Designing a nanobody against a DUF5329 family protein

A tyrosine stands out on a helical face of the target, a DUF5329 family protein from a Gammaproteobacteria bacterium. Around it lie aliphatic side chains, amides and charges of both signs. Every structure and every mutation's effect described here is a computed prediction, not a measurement.

Target sequence: MIPKLLFVLLLGISTPAYASNQLDLQIQQLLNLVSESNCSFVRNGKTHSSRESVKHINRKYAHYEKDIDSIDSFIELTATKSLFTGKQYLVHCDDQVMPSAEWMHRKVTELGRQS

Starting nanobody: EVQLVESGGGLVQPGGSLRLSCAASGRASRKSSMAWFRQAPGQEREFVAGISYFDGNTLYADSVRGRFTNSRDNSKNTLYLQMNSLRAEDTAVYYCAAILIALSSNLFDEDLVDYWGQGTLVTVSS

Folding the sequences together gives this model.
């Protein structure tokens, strides 16, 4: 009964569509840029890859999710500084070093120009 | 933080069916993309099926397409995997995975999974 098994495959269609808000999409776009960068991310004196940084940002997002209502608050609460030590996060790209928050705000501006 | 609890694994004959469940809880768990991975003995963990938080679309590994159905009940915050027409090569530990902000370029990258369940064993044996 192959045709009836193919109708069972339509259960993925019966799953409610997940509508994300514009903030969640904007955050996803920003994290795509972090992941695709050839940059290093420095937290509390330790250097992390871009992919490790995506995971760290996601864990902080989970912790602060109810306090995040804009891309600015997302960057502030997940990627600006250690709330425990107060040390600012840094991004190292090629020969440039800048605050992580500054780097991310530049990427948000770039995304706004492309969309 | 996010906790994932799998259930429904067991022993089944080839051609049989099983339904796995993954109950999710914790802060931000409802905004996660969720997936099933599996690991057979001596093999790397591999993607099986996933549902994107961002558009609700379901993605399947080629090896399970047409046999497995992935679904999510948002009211119960639970992910399901209906496994039909099971084969010996489906024998594995099945893991539930949550990715809080899944990347659009690689929705279910194993290295970017934020939370894993403990796994549930599925054995398909004649």
């Amino acid at each position: 009964m192959i045709p009836k098994l193919l109708f069972v495959l339509l259960l993925g269609i019966s799953t409610p569509a997940y509508a994300s808000n514009q903030l969640d999409l904007q955050i996803q776009q920003l994290l795509n840029l972090v992941s695709e960068s050839n940059c290093s991310f420095v937290r509390n004196g330790k250097t992390h890859s871009s992919r490790e940084s995506v995971k760290h940002i996601n864990r902080k997002y989970a912790h602060y999710e109810k306090d995040i209502d804009s891309i600015d608050s997302f960057i502030e609460l997940t990627a600006t500084k250690s709330l425990f030590t107060g040390k600012q996060y840094l991004v190292h790209c090629d020969d440039q070093v800048m605050p992580s928050a500054e780097w991310m705000h530049r990427k948000v501006t770039e995304l706004g120009r492309q969309s | 933080e996010v906790q994932l609890v799998e259930s429904g694994g067991g022993l089944v004959q080839p051609g049989g069916s099983l339904r796995l469940s993954c109950a999710a809880s914790g802060r931000a768990s409802r905004k996660s993309s969720m997936a099933w991975f599996r690991q057979a003995p001596g093999q790397e963990r591999e993607f099986v099926a996933g549902i994107s938080y961002f558009d609700g679309n379901t993605l399947y590994a080629d090896s399970v397409r047409g046999r497995f159905t992935n679904s999510r009940d948002n009211s119960k915050n639970t992910l399901y995997l209906q496994m039909n027409s099971l084969r010996a090569e489906d024998t594995a530990v099945y893991y539930c995975a949550a990715i809080l902000i899944a990347l659009s370029s690689n929705l279910f990258d194993e290295d970017l999974v934020d939370y894993w369940g403990q796994g549930t064993l599925v054995t398909v044996s004649s």

Numbering runs sequentially along each chain, with no antibody scheme. That tyrosine is the target's Tyr61, and the nanobody approaches the site with its three loops, CDR1, CDR2 and CDR3. All mutations are in the nanobody, and each mutant is compared with the running best, initially the starting design.

Ala102 in CDR3 hydrogen-bonds through its backbone to target Gln28. What does Ala102Glu do?

Result: The mutation is predicted to be advantageous and enters the running best. The backbone bond remains, and the glutamate side chain finds no partner. Elsewhere, nanobody Lys31 gains a hydrogen bond to target Tyr61, while nanobody Ile101 gains a backbone bond to target Asn58 and leaves target Phe74. The benefit may be indirect, through how the loop settles.

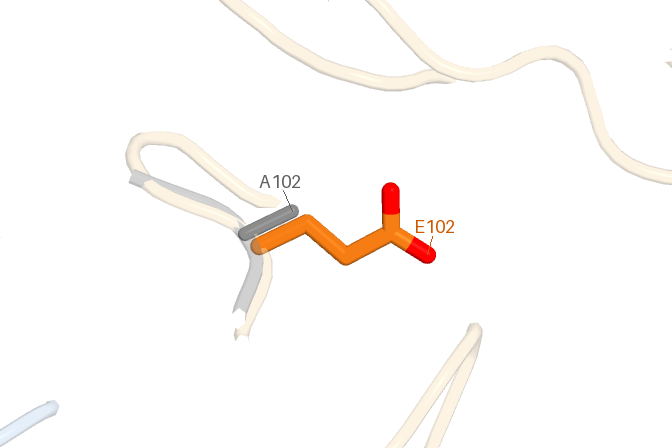
Ala102Glu, with no target residue near enough to draw; close-ups show the old side chain in gray, the new in orange and target residues in blue. These views use one predicted model apiece and draw its polar contacts as dashes; a bond that most other predictions lack is treated as absent in the text.

Phe54 in CDR2 rests against target Asp24, Leu25 and Gln28. How does Phe54Tyr, which adds a hydroxyl, fare?

Result: The modelled interaction gets weaker. Tyrosine keeps Asp24 and Gln28 but loses Leu25, and the bonds just gained by nanobody Lys31 and Ile101 disappear. The more polar ring may sit less comfortably beside the target's leucine.

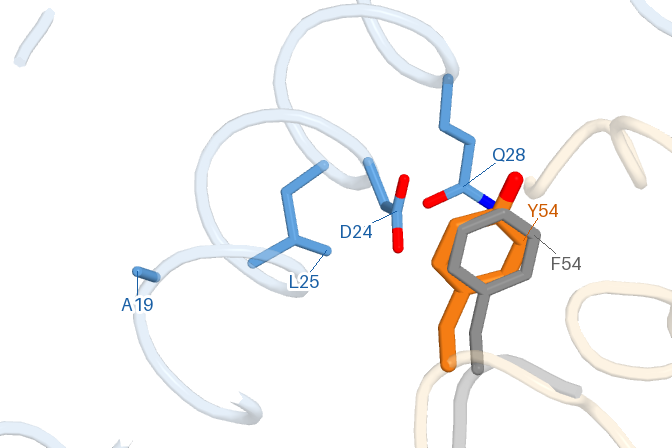
Phe54Tyr with target Ala19, Asp24, Leu25 and Gln28.

Leu103 in CDR3 lies against target Leu31 and Val54. What follows from Leu103Pro?

Result: This mutant is expected to be a much weaker binder, and no reliable complex emerges. Proline probably cannot reach across this hydrophobic patch as leucine does, and it also constrains the backbone.

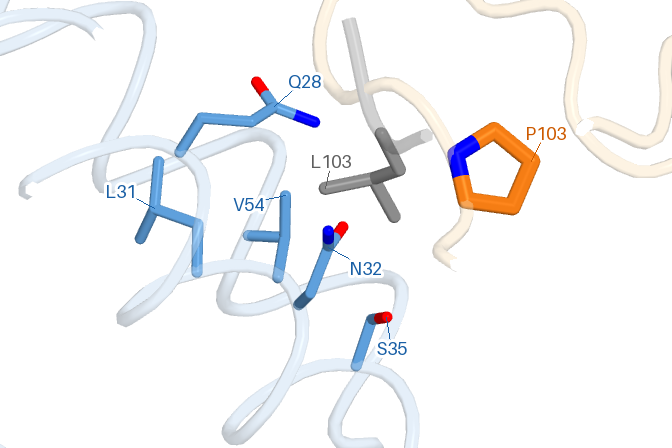
Leu103Pro with target Gln28, Leu31, Asn32, Ser35 and Val54.

Leu103Arg puts a long, charged side chain in place of the same leucine, beside target Leu31 and Val54. How does it compare?

Result: It is predicted to be severely damaging, again leaving the binding mode uncertain. Arginine has reach but brings a charge to a greasy surface. Both substitutions suggest a need for leucine's nonpolar bulk.

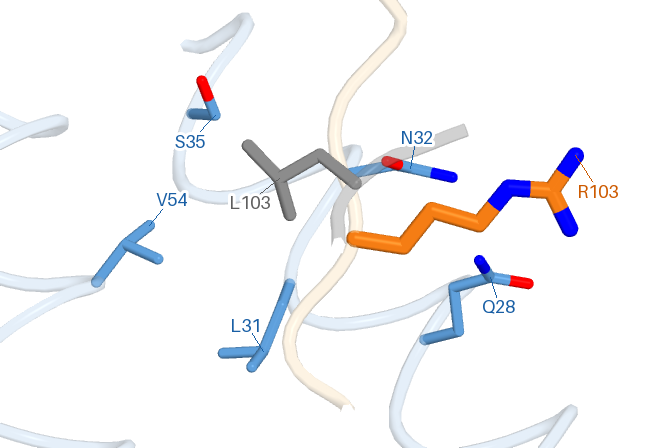
Leu103Arg, overlaid on the earlier pose, with target Gln28, Leu31, Asn32, Ser35 and Val54.

Phe54Met trades the CDR2 ring that touches target Asp24, Leu25 and Gln28 for a flexible chain. What is the effect?

Result: A weaker binder is expected. Methionine keeps Asp24 and Gln28 and reaches target Ala19, but like tyrosine it loses Leu25. Hydrophobic character alone seems insufficient here.

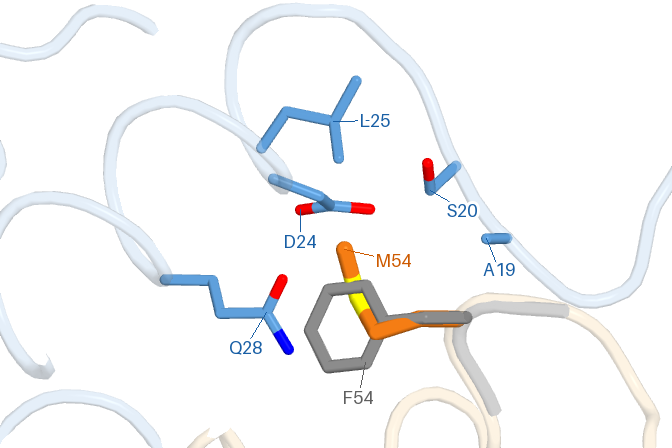
Phe54Met with target Ala19, Ser20, Asp24, Leu25 and Gln28.

Ser52 in CDR2 only grazes target Tyr18. What happens with the larger side chain of Ser52Tyr?

Result: The modelled interaction gets far weaker, with no dependable placement of the nanobody. So faint an original contact does not explain this. The ring may crowd its own loop.

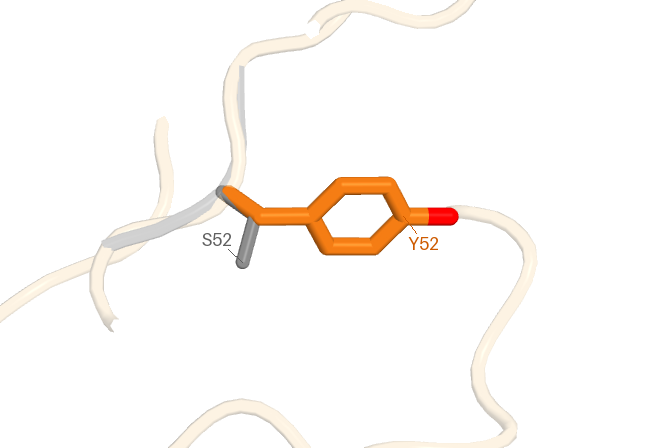
Ser52Tyr, overlaid on the earlier pose, with no target residue near enough to draw.

Next door, Tyr53 touches target Ala19 and Asp24 and hydrogen-bonds to the aspartate. How does Tyr53Phe behave?

Result: The change is predicted to be highly damaging, and the docking becomes uncertain. Phenylalanine lacks only the hydroxyl, which points to the bond with Asp24 as an important anchor.

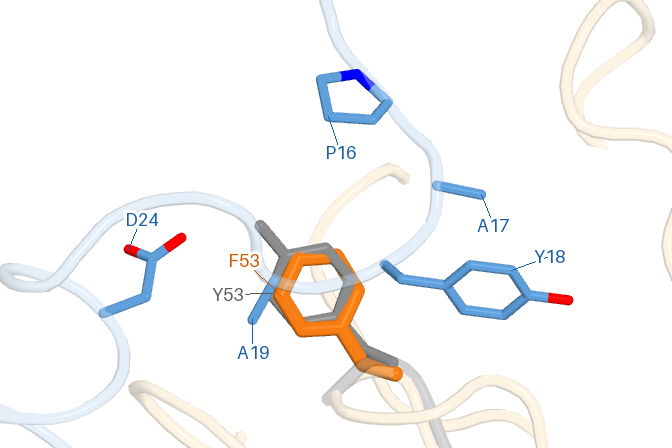
Tyr53Phe, overlaid on the earlier pose, with target Pro16, Ala17, Tyr18, Ala19 and Asp24.

Leu112 in CDR3 leans on target Arg51. What does an aromatic ring do there, in Leu112Phe?

Result: The mutant is expected to be a weaker binder. Phenylalanine keeps Arg51 and adds target Val54, so the contacts do not explain the decline. Touching more of the target need not mean fitting it better.

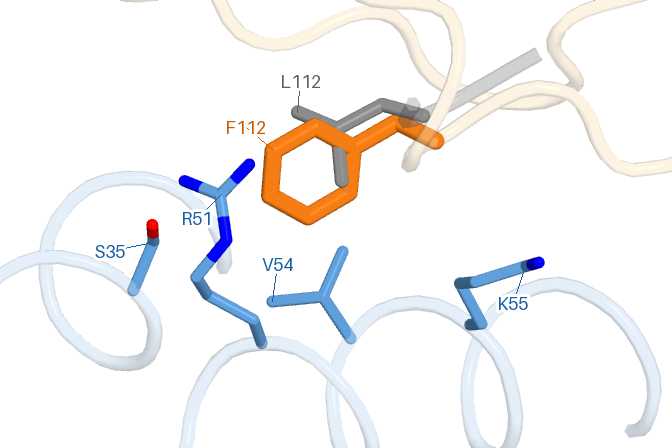
Leu112Phe with target Ser35, Arg51, Val54 and Lys55.

Phe54Leu places a branched aliphatic side chain where the CDR2 ring meets target Asp24, Leu25 and Gln28. Which way does it go?

Result: The modelled interaction gets stronger, and Leu54 joins Glu102 in the running best. Leucine retains those contacts, including the Leu25 that tyrosine and methionine lost. In CDR3, Leu100 now reaches target Tyr61 and Leu103 reaches target Ser35. A compact side chain may let the whole nanobody seat better.

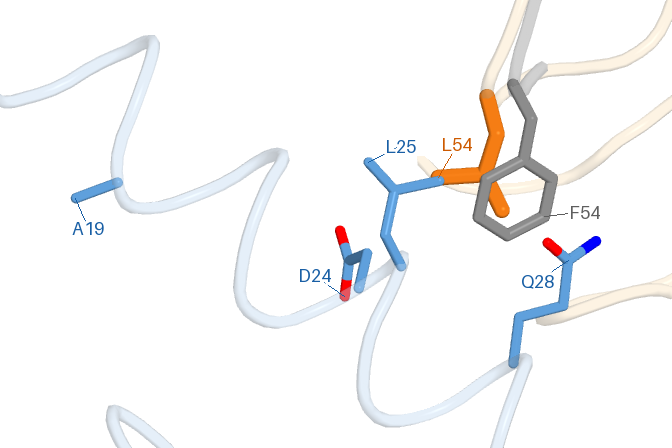
Phe54Leu with target Ala19, Asp24, Leu25 and Gln28.

Lys31 in CDR1 forms salt bridges with target Asp24 and Glu65 and a hydrogen bond with target Tyr61. What comes of Lys31Gly?

Result: A far weaker binder is expected, with no trustworthy pose. Glycine removes the side chain altogether, probably leaving the acidic residues without a positive partner and perhaps loosening the loop.

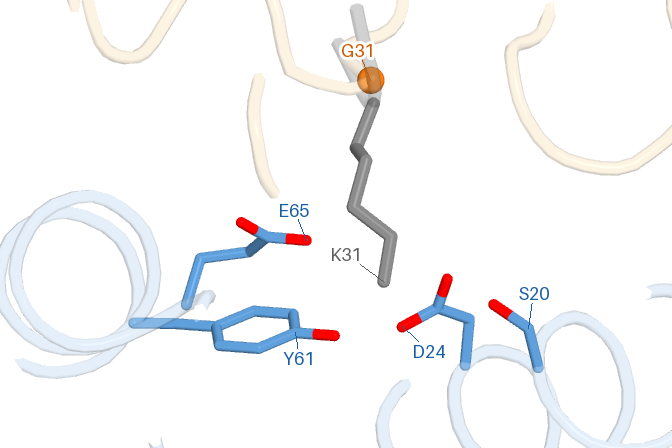
Lys31Gly, overlaid on the earlier pose, with target Ser20, Asp24, Tyr61 and Glu65.

Ser104 in CDR3 hydrogen-bonds to target Asn32 through both backbone and side chain. How does Ser104Arg fare?

Result: It is predicted to be very damaging. Only the backbone bond survives, and although nanobody Leu103 gains contact with Asn32, nanobody Leu100 comes away from target Tyr61. A short hydroxyl seems to meet this amide at a distance that the long arginine cannot match.

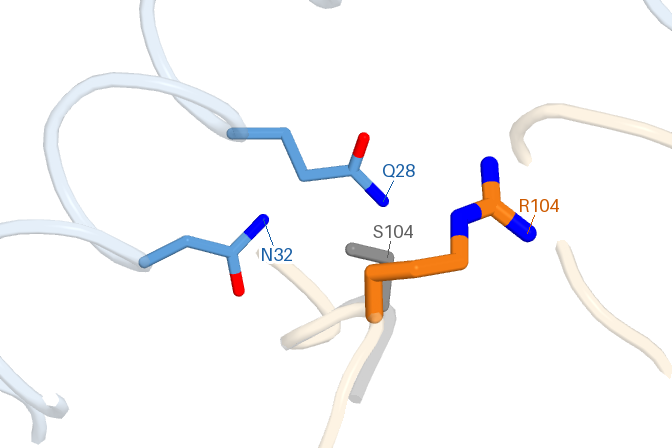
Ser104Arg with target Gln28 and Asn32.

Tyr53 in CDR2 still hydrogen-bonds to target Asp24. What if Tyr53Lys offers that aspartate a positive charge?

Result: The modelled interaction gets much weaker, and the complex cannot be placed with confidence. Opposite charge is apparently not enough. Taken with the phenylalanine mutant, this suggests that Asp24 is best met by a hydroxyl held on a rigid ring.

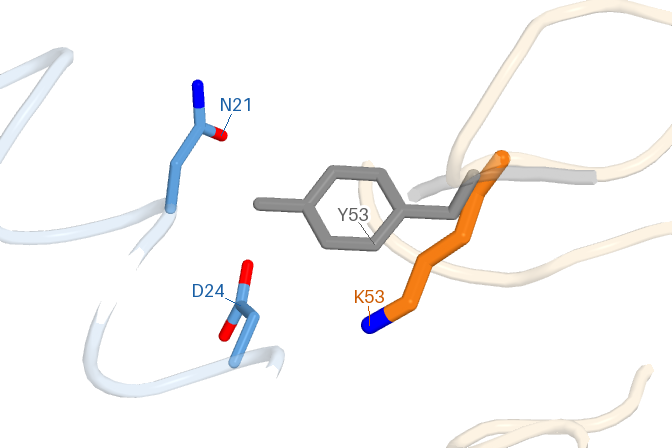
Tyr53Lys with target Asn21 and Asp24.

In the running best, Asp114 of CDR3 makes a backbone hydrogen bond with target Arg59. What does Asp114Asn, similar in shape but neutral, do?

Result: The mutation is predicted to be advantageous and is carried forward with Glu102 and Leu54. Asparagine hydrogen-bonds to target Asn58 and touches target Ala62. Nanobody Ile101 and Leu112 also engage Asn58, and Leu112 reaches target Val54. Some CDR1 and CDR2 contacts lapse, including the bond from nanobody Lys31 to target Tyr61. An amide can both donate and accept hydrogen bonds, which may help draw CDR3 against Asn58.

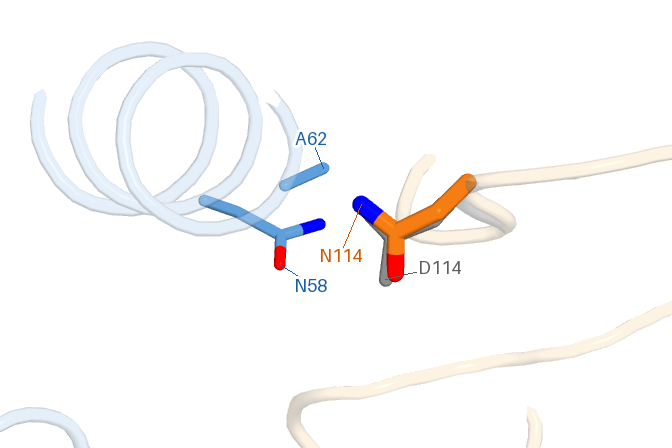
Asp114Asn with target Asn58 and Ala62, the previous nanobody overlaid on the new pose.

Ile101 in CDR3 nestles among target Leu31, Asn58 and Tyr61. What is the effect of Ile101Arg?

Result: The mutant is expected to be a far weaker binder, and it has no credible docked position. This largely nonpolar hollow between helices probably accommodates neither arginine's length nor its charge.

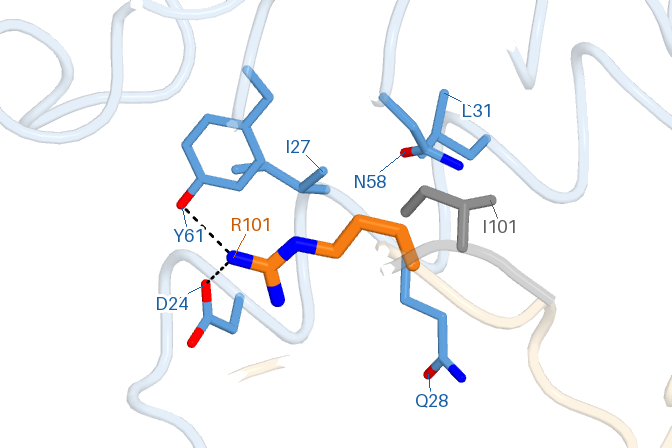
Ile101Arg with target Asp24, Ile27, Gln28, Leu31, Asn58 and Tyr61.

Lys31 in CDR1 now lies against target Glu65 and forms a salt bridge with it. How does Lys31Arg compare?

Result: The swap is predicted to be tolerated, with essentially no change, so the running best keeps lysine. Arginine pairs with target Asp24 as well as Glu65 and hydrogen-bonds to target Tyr61, yet these additions bring no clear gain. Set beside glycine, it suggests that a long, positive side chain is what counts.

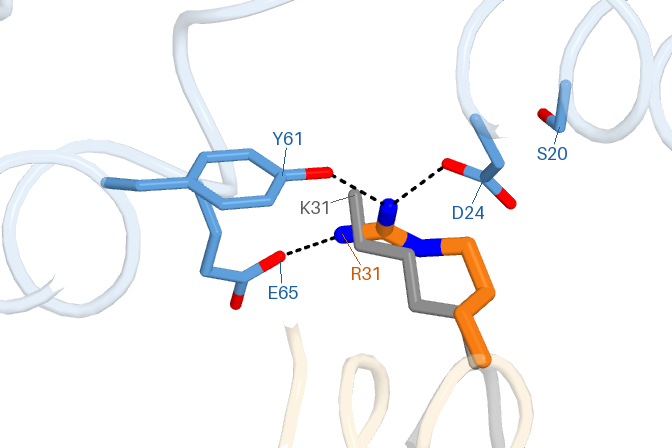
Lys31Arg with target Ser20, Asp24, Tyr61 and Glu65.

Arg27 in CDR1 forms a salt bridge with target Glu65 and touches target Lys66. What happens when Arg27Glu reverses its charge?

Result: The modelled interaction gets far weaker. Glutamate pairs with Lys66, but the bridge to Glu65 is gone. Nanobody Ala28 also loses Glu65, and nanobody Tyr53 loses its hold on target Asp24. Repulsion from Glu65 may shift the nanobody, costing more than the new pair supplies.

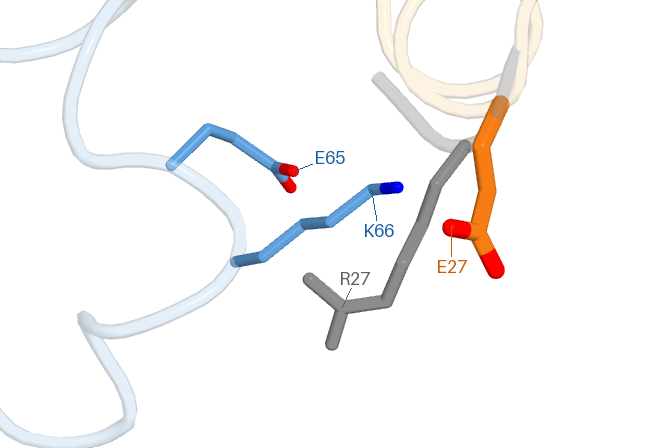
Arg27Glu with target Glu65 and Lys66.

The best design overall is Ala102Glu + Phe54Leu + Asp114Asn. It is expected to be a much stronger binder than the starting nanobody, and its interface is predicted with confidence.

Final nanobody: EVQLVESGGGLVQPGGSLRLSCAASGRASRKSSMAWFRQAPGQEREFVAGISYLDGNTLYADSVRGRFTNSRDNSKNTLYLQMNSLRAEDTAVYYCAAILIELSSNLFDEDLVNYWGQGTLVTVSS

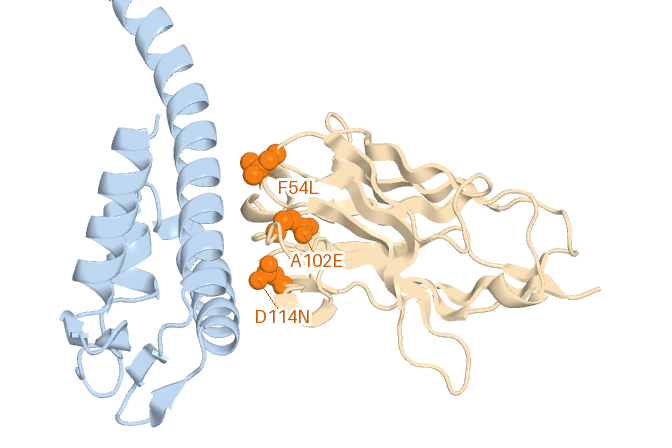
The whole final complex, with the target in pale blue, the nanobody in pale orange and the side chains that differ from the start as orange spheres.

What does this target want from a binder? The predictions favor a nonpolar center supplied by CDR3, with Ile101 against target Leu31 and Tyr61, and Leu103 over target Leu31 and Val54. Around it they favor closely matched hydrogen bonds, from nanobody Tyr53 to target Asp24, nanobody Ser104 to target Asn32, and nanobody Asn114 to target Asn58.

They also favor positive CDR1 side chains facing target Glu65: arginine at 27, and lysine or arginine at 31. The target's Arg51 is met by nanobody Asp109 and Asp111, though no mutant tests these pairs. At nanobody positions 54 and 112, leucine is preferred to the alternatives tried, and glutamate is favored at 102, probably for indirect reasons.

The predictions argue against arginine in the nonpolar center, proline at 103, bulky replacements for the serines at 52 and 104, loss of the tyrosine at 53, and removal or reversal of the positive charges in CDR1. Throughout, they favor side chains whose shape and chemistry suit their spot over those that merely add contacts.